Editing an antibody against a nucleotidyl transferase domain protein

The target is a polymerase nucleotidyl transferase domain-containing protein from Bacteroidota, possibly a single domain of it: MLSKPEILNKLKSCKTELLKFGVTKIGLFGSMKRGDSNVKSDIDILIDFDSENETYDNYINTCFFLESLFKNTKLDIVSVNGLSPFIGLYIIKEVEYA

The starting binder is an antibody Fv: VH: QVQLVQSGAEVKKPGSSVKVSCKASGYTFSNDAVSWVRQAPGQGLEYLGIIQPLFDSINYNEKFKGRVTITADKSTSTAYMELSSLRSEDTAVYYCARRYYDDEEGSLTIAVWGQGTMVTVSS VL: DVVMTQSPLSLPVTLGQPASISCRSSQSVVDEFGKNRLYWFQQRPGQSPRRLIYEASNRSSGVPDRFSGSGSGTDFTLKISRVEAEDVGVYYCMQQNDKSVTFGQGTKLEIK

Here is the predicted structure of the unmutated complex.
């Protein structure tokens, strides 16, 4: 099971590649960020696009790239524009950006 | 100070539409969500929907079967709720309410309500 | 689709005596952060609702300490240790999860 520092370092190492998809911010939230994860926990990742590049293709390509980076681990990848109007502010306050 | 000021009372005929405004002041409008709740005379509170302008995200109560439309205008700091195909049972006071993350509480909170807008539907 | 059920729906109370209002949800209101997404509101006659309690047990700023909330999961209670005349009104519990907001039916508190 990857630790919080390991996850954040992996995300940080790929920021240049993510910029090619228009991703300007990437961060960790959820149980892996809080430290209450187990072996079945998803890695919860928040991504933000610049406004010109928030397209279906860029989202899908970002998801594919991140899934290849974290092989054998289930990811939950959420864009800022996909945040729930009910709990999205909690995610924004919790997230630790790489 | 945070304030939500709603548009005035309206009298409508069945089958028409109503659009209630909710103007916000005292905070950065685009950062916080606005929910809409109604209360029929002598009855309890009923959720209609919520808009979070920061994420451009909206949720509607399924009970209203697509009759409700919630929007926000960031340039005027105003949220709107439009209810179409009005029926007599839509007679109610309609409230807007602010939902935000309160740093001092460490929680999402619903703390500020508008004054209410009475909508009467009669023939 | 979470149903919130309050009891009692009508609560006549003698001034200075305690009052207790129950709220039950059809499913747990605990979120992924371990917080009870349960709120209590007071609506005085002719006024907009006012939040009294957030996250089941925390008093909002400016709410007297005679109000307290308790409970977890599906069963919650609002208590007023000594009812005052200004406490007349309707009390609502509310849950908010990631899909919906629902209110209890309301409890009308009256001085008898």
């Amino acid at each position: 099971m990857l630790s919080k520092p390991e996850i954040l370092n992996k995300l940080k190492s790929c920021k240049t590649e993510l910029l090619k998809f228009g991703v300007t911010k990437i961060g960790l939230f959820g149980s892996m960020k809080r430290g209450d994860s187990n072996v079945k926990s998803d890695i919860d990742i928040l991504i933000d696009f610049d406004s010109e590049n928030e397209t279906y293709d860029n989202y899908i390509n970002t998801c594919f790239f991140l899934e290849s980076l974290f092989k054998n681990t289930k990811l939950d990848i959420v864009s800022v524009n996909g945040l729930s109007p009910f709990i999205g502010l909690y995610i924004i306050k919790e997230v630790e950006y790489a | 100070q945070v304030q939500l000021v709603q548009s005035g009372a309206e009298v409508k005929k069945p089958g028409s539409s109503v659009k209630v405004s909710c103007k916000a002041s005292g905070y950065t409008f685009s950062n916080d969500a606005v929910s809409w709740v109604r209360q029929a005379p002598g009855q309890g509170l009923e959720y209609l929907g919520i808009i979070q302008p920061l994420f451009d995200s909206i949720n509607y109560n399924e009970k209203f079967k697509g009759r409700v439309t919630i929007t926000a205008d960031k340039s005027t700091s105003t949220a709107y709720m439009e209810l179409s195909s009005l029926r007599s049972e839509d007679t109610a006071v309609y409230y807007c309410a602010r939902r935000y993350y309160d740093d001092e509480e460490g929680s999402l909170t619903i703390a500020v309500w508008g004054q209410g807008t009475m909508v009467t539907v009669s023939s | 689709d979470v149903v919130m059920t309050q009891s009692p729906l009508s609560l006549p109370v003698t001034l200075g005596q305690p009052a207790s209002i129950s709220c039950r949800s059809s499913q747990s209101v605990v979120d992924e952060f371990g917080k009870n997404r349960l709120y209590w509101f007071q609506q005085r006659p002719g006024q907009s609702p006012r939040r009294l309690i957030y996250e089941a047990s925390n008093r909002s700023s400016g709410v007297p300490d005679r109000f307290s909330g308790s409970g977890s999961g599906t069963d919650f209670t609002l208590k007023i240790s000594r009812v005052e005349a200004e406490d007349v009104g309707v009390y609502y519990c509310m849950q908010q999860n990631d899909k919906s907001v629902t209110f209890g039916q309301g409890t009308k508190l009256e001085i008898k």

The site centers on a helical stretch of the target, P85 to K93. Heavy-chain CDR-H2 covers target P85 and F86, with heavy-chain F55 against target V80, L83, G88, L89 and I92. CDR-H3 reaches target L89, Y90 and K93, while light-chain CDR-L3 meets target F86 and I87.

Numbering is sequential along each chain rather than by an antibody scheme. Every structure and change in binding here is computed, not measured. Each round edits the working design, the best so far.

1. What does heavy-chain T109->L do in CDR-H3? Prediction: binding is essentially unchanged. Neither threonine nor leucine keeps in contact with the target, so the added hydrophobic surface probably has nothing to cover. Elsewhere, light-chain F33 loses contact with target R34 at no evident cost. The edit is not kept.

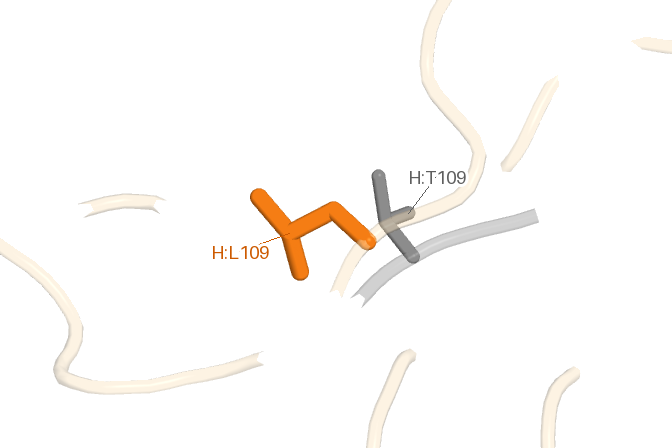
Heavy-chain T109->L is shown with the old side chain gray and the new one orange; target residues, blue in close-ups, are too distant to appear. In every panel, a dashed line is a polar contact in that particular model; a bond that most other predictions lack is treated as absent in the text.

2. How does heavy-chain I50->V, one carbon shorter, fare in CDR-H2? Prediction: a loss in binding. Isoleucine rests against target P85 and F86, and with valine the model cannot place the antibody reliably. The extra carbon may be needed to reach those two rings. Isoleucine stays.

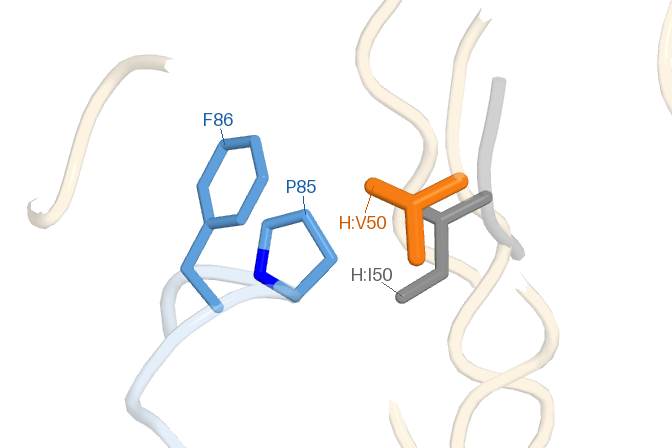
Heavy-chain I50->V is shown beside target P85 and F86.

3. What about heavy-chain D32->G + light-chain S100->L? Prediction: the antibody is less likely to bind, by the model. The CDR-H1 aspartate only grazes target L89, as the CDR-L3 serine does target F86. Glycine could loosen its loop or leucine could crowd the interface, but the variant's placement is uncertain and neither edit is isolated. Both are dropped.

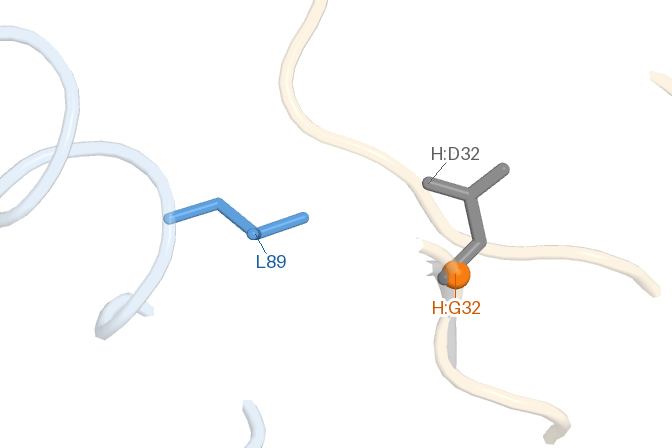
Heavy-chain D32->G appears near target L89, with the variant laid onto the earlier pose.

4. What follows from heavy-chain S57->Y + S107->D? Prediction: binding is weaker, and the pair is set aside. In CDR-H2, S57 hydrogen-bonds to the backbone of target L83 and lies against target P85; in CDR-H3, S107 brushes target Y90. No dependable complex emerges for the variant, leaving both the bulky ring and the new charge as possible causes.

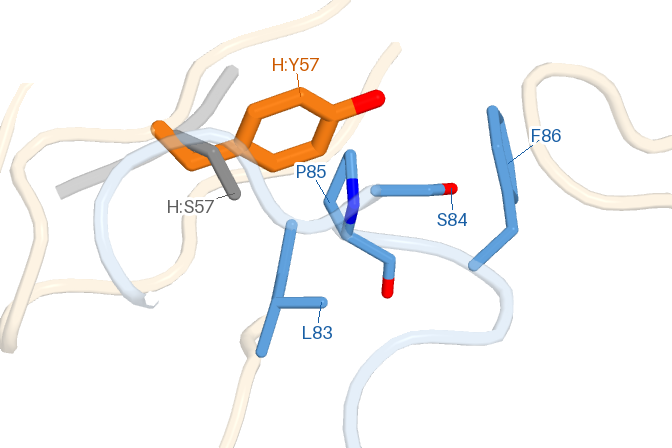
Heavy-chain S57->Y is overlaid on the earlier pose beside target L83, S84, P85 and F86.

5. And with lysine, in heavy-chain S57->K + S107->D? Prediction: this pair is harmful too, and is discarded. The same serines near target L83, P85 and Y90 are replaced, and the binding geometry is again unresolved. The shared aspartate is a suspect, but tyrosine and lysine might each fit poorly as well.

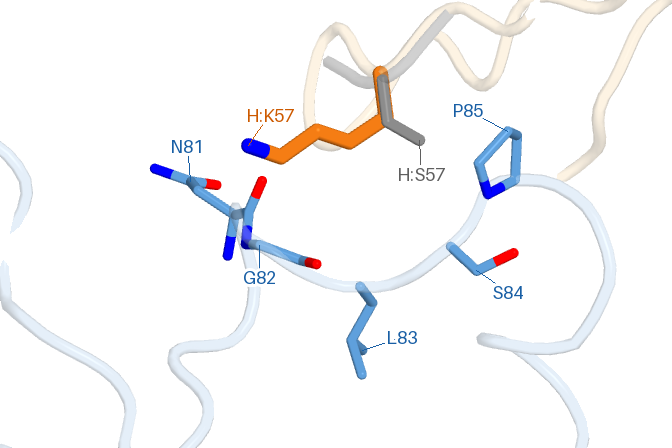
Heavy-chain S57->K is overlaid on the earlier pose beside target N81 through P85.

6. What happens with heavy-chain A33->G + S57->L? Prediction: a gain, and both edits enter the working design. Leucine trades serine's hydrogen bond for packing against target L83 while still touching target P85, plausibly a good match for these nonpolar residues. In CDR-H1, alanine's faint contact with target P85 gives way to glycine's with target L89. The interface also shifts: heavy-chain Q52 gains target L89 and I92, and heavy-chain L54 gains target I92, while heavy-chain Y47 leaves target F86 and heavy-chain F55 leaves target G88 and L89. Neither edit can take sole credit.

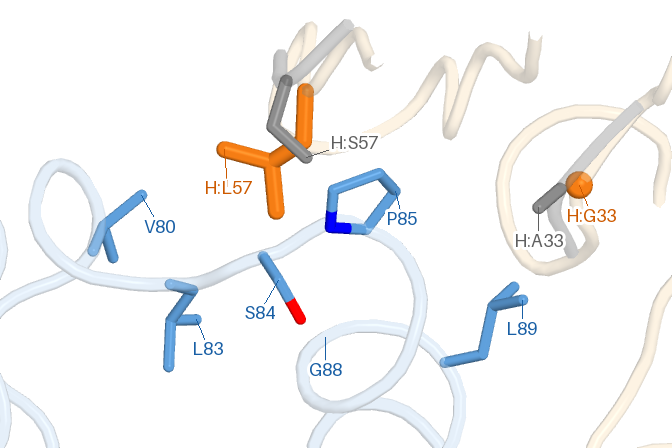
Heavy-chain A33->G + S57->L is shown near target L83, P85 and L89, with the old binder laid onto the new pose.

7. What does reversing a charge with light-chain K99->D do? Prediction: binding is stronger, so aspartate is carried forward. The CDR-L3 lysine has no lasting target contact, and aspartate only skims target F86. So faint a contact does not explain the result.

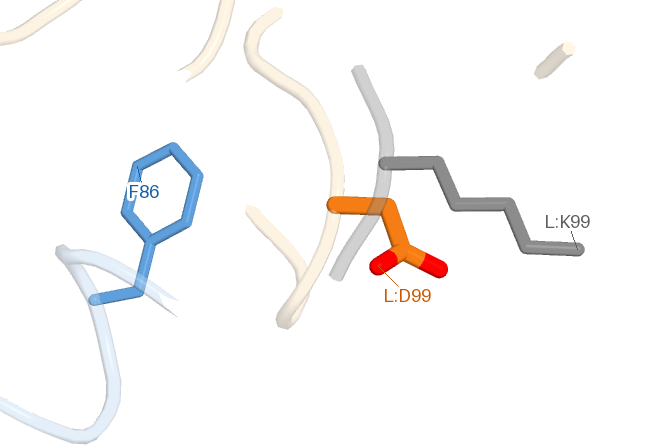
Light-chain K99->D is shown with target F86.

8. How does heavy-chain F55->L affect binding? Prediction: it weakens. This CDR-H2 phenylalanine spans target V80, L83 and I92, whereas leucine holds V80 and I92 but misses L83. Both side chains are hydrophobic, so the ring's breadth probably matters. Phenylalanine remains.

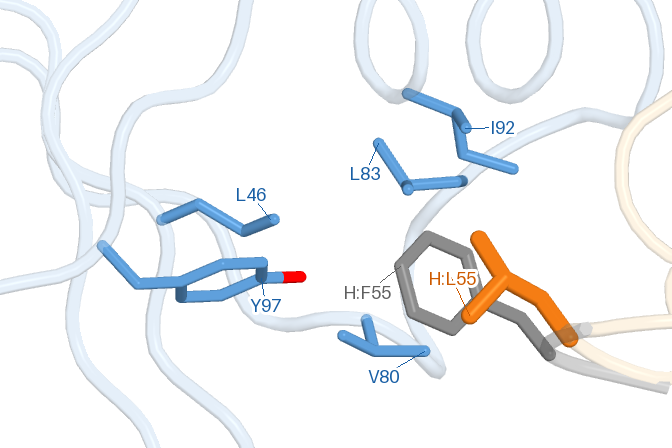
Heavy-chain F55->L is shown among target L46, V80, L83, I92 and Y97.

9. What should we expect of heavy-chain N31->D + R99->I? Prediction: the antibody is more likely to bind, by the model, and both edits are kept. In CDR-H1, aspartate lies against target I92 as asparagine does. In CDR-H3, arginine's glancing contact with target F86 and L89 becomes full packing by isoleucine. Nonpolar matching is a reasonable explanation, though the aspartate may contribute.

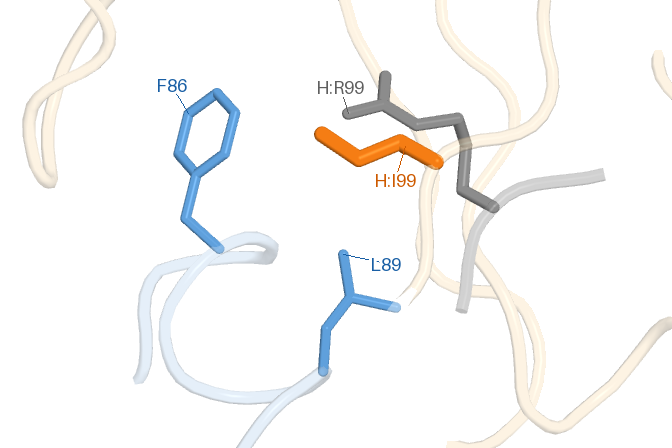
Heavy-chain R99->I is shown with target F86 and L89.

10. What if that position becomes aromatic, through heavy-chain I99->Y? Prediction: the edit is harmful. Isoleucine touches both target F86 and L89, while tyrosine retains only L89. A compact, branched side chain seems to fit here better than a long, flat one. The working design keeps isoleucine.

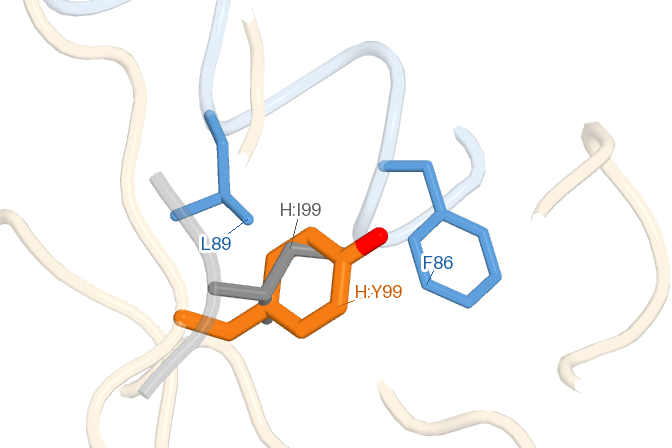
Heavy-chain I99->Y is shown with target F86 and L89.

11. Where does heavy-chain L57->S + I99->E lead? Prediction: a large loss, and neither edit is kept. Serine restores the hydrogen bond to target L83 but gives up leucine's packing on target L83 and S84. Glutamate hardly reaches target F86 and L89, where isoleucine packs. Heavy-chain Y47 and F55 recover their starting contacts, while heavy-chain D31 and Q52 lose target I92 and heavy-chain N59 loses target P85. Putting polar groups against nonpolar surface is the likely cost, though each edit's share is unknown.

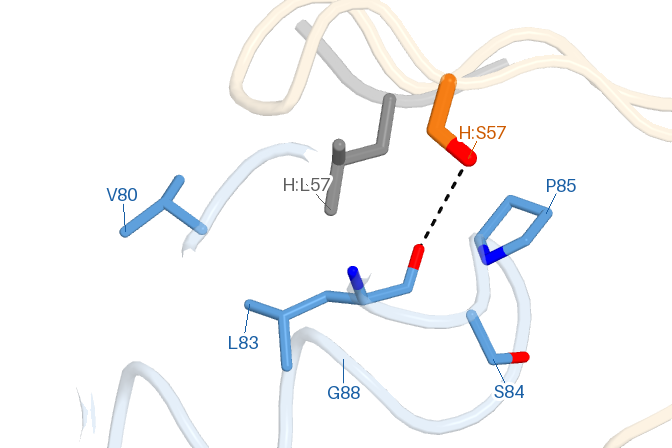
Heavy-chain L57->S is shown near target V80, L83, S84, P85 and G88.

12. What comes of heavy-chain S30->L in CDR-H1? Prediction: the edit is helpful, and joins the working design. Serine makes no consistent target contact, while leucine just reaches target I92. It may extend the hydrophobic cover, but that light touch is only a tentative explanation.

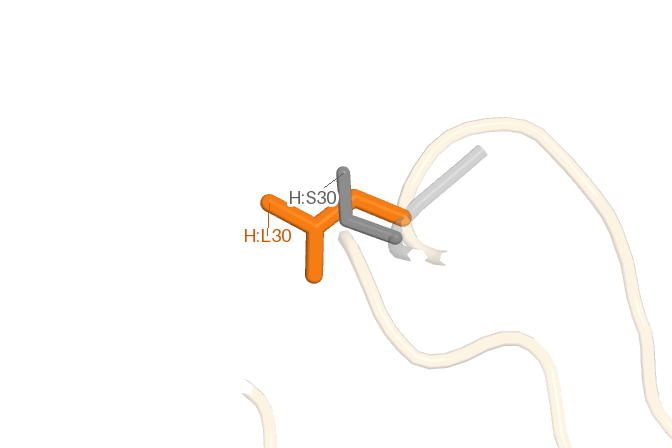
Heavy-chain S30->L is shown with no target residue near enough to draw.

13. How does light-chain F33->D fare in CDR-L1? Prediction: harmless, but no gain. Phenylalanine leans on target K33, and aspartate has no stable contact, suggesting that this packing contributes little. The working design is unchanged.

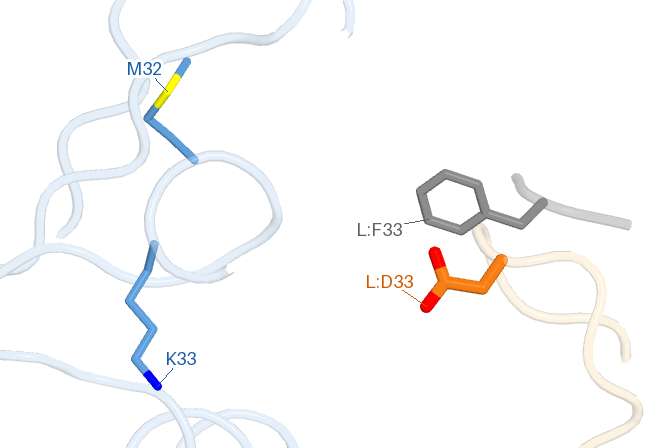
Light-chain F33->D is shown near target M32 and K33.

14. What about light-chain E32->I + F33->H in the same loop? Prediction: binding stays about level. Glutamate's slight touch on target G35 becomes isoleucine's on target R34. Histidine exchanges phenylalanine's packing on target K33 for a hydrogen bond to the backbone of target M32. These contacts may be minor or may offset each other, and the pair is not adopted.

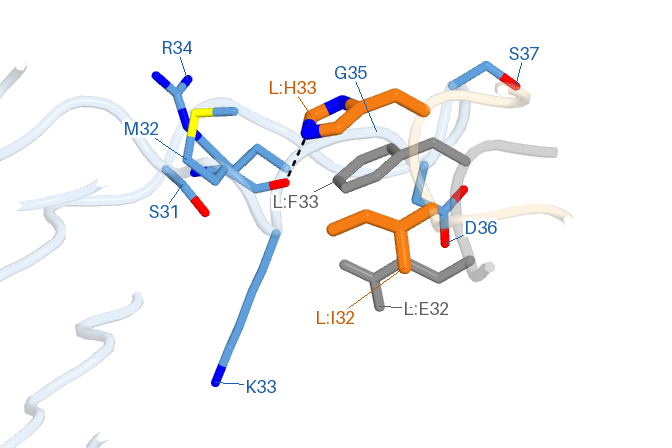
Light-chain E32->I + F33->H is shown along target S31 through S37.

15. What does light-chain D31->H do? Prediction: no appreciable change. Neither residue engages the target consistently from this CDR-L1 position, which probably explains why removing the negative charge matters little. Aspartate stays.

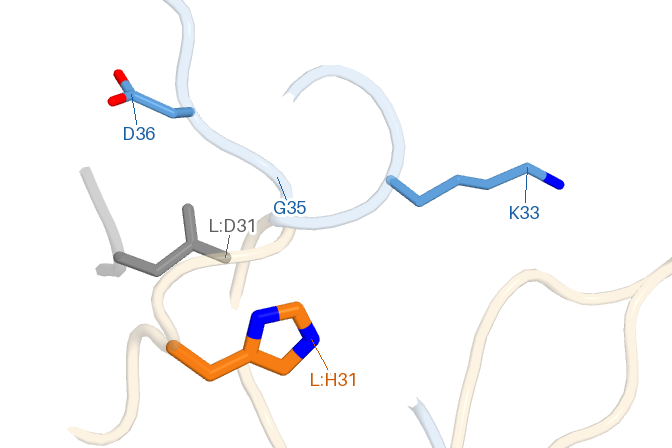
Light-chain D31->H is shown with target K33, G35 and D36.

The best design overall comes from round 12 and carries heavy-chain S30->L + N31->D + A33->G + S57->L + R99->I with light-chain K99->D. Its predicted binding is far stronger than the starting design's, with moderate confidence in the modelled interface.

Its sequence is: VH: QVQLVQSGAEVKKPGSSVKVSCKASGYTFLDDGVSWVRQAPGQGLEYLGIIQPLFDLINYNEKFKGRVTITADKSTSTAYMELSSLRSEDTAVYYCARIYYDDEEGSLTIAVWGQGTMVTVSS VL: DVVMTQSPLSLPVTLGQPASISCRSSQSVVDEFGKNRLYWFQQRPGQSPRRLIYEASNRSSGVPDRFSGSGSGTDFTLKISRVEAEDVGVYYCMQQNDDSVTFGQGTKLEIK

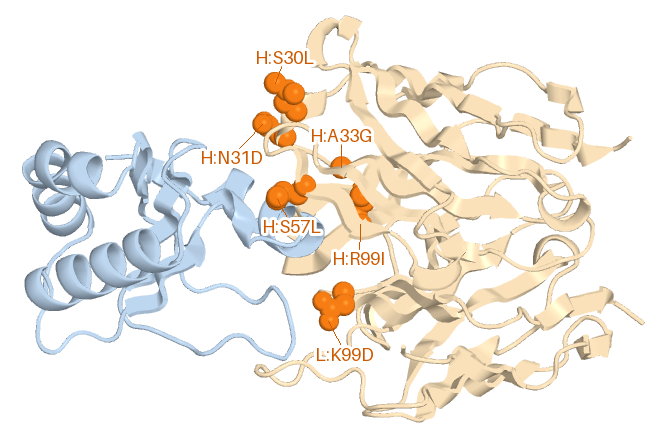
The final complex shows the target in pale blue, the binder in pale orange, and side chains that differ from the start as orange spheres.

What, then, does this target want? The predictions favor well-fitted hydrophobic side chains over target V80, L83, P85, F86, L89 and I92. The clearest evidence is for heavy-chain isoleucine at 50 against target P85 and F86, phenylalanine at 55 across target V80, L83 and I92, and isoleucine at 99 against target F86 and L89. Heavy-chain leucine at 57 is favored together with glycine at 33. Light-chain Q96, D98 and V101 complete the interface around target F86 and I87, though no round tests them. At the rim, heavy-chain leucine at 30 and light-chain aspartate at 99 are predicted to help, for less clear reasons.

The predictions argue against shrinking heavy-chain 50 or 55, putting tyrosine at heavy-chain 99, or making heavy-chain 57 and 99 polar together. Heavy-chain aspartate at 107 remains suspect, as does the pair from round 3, while the edits tried in light-chain CDR-L1 make little predicted difference.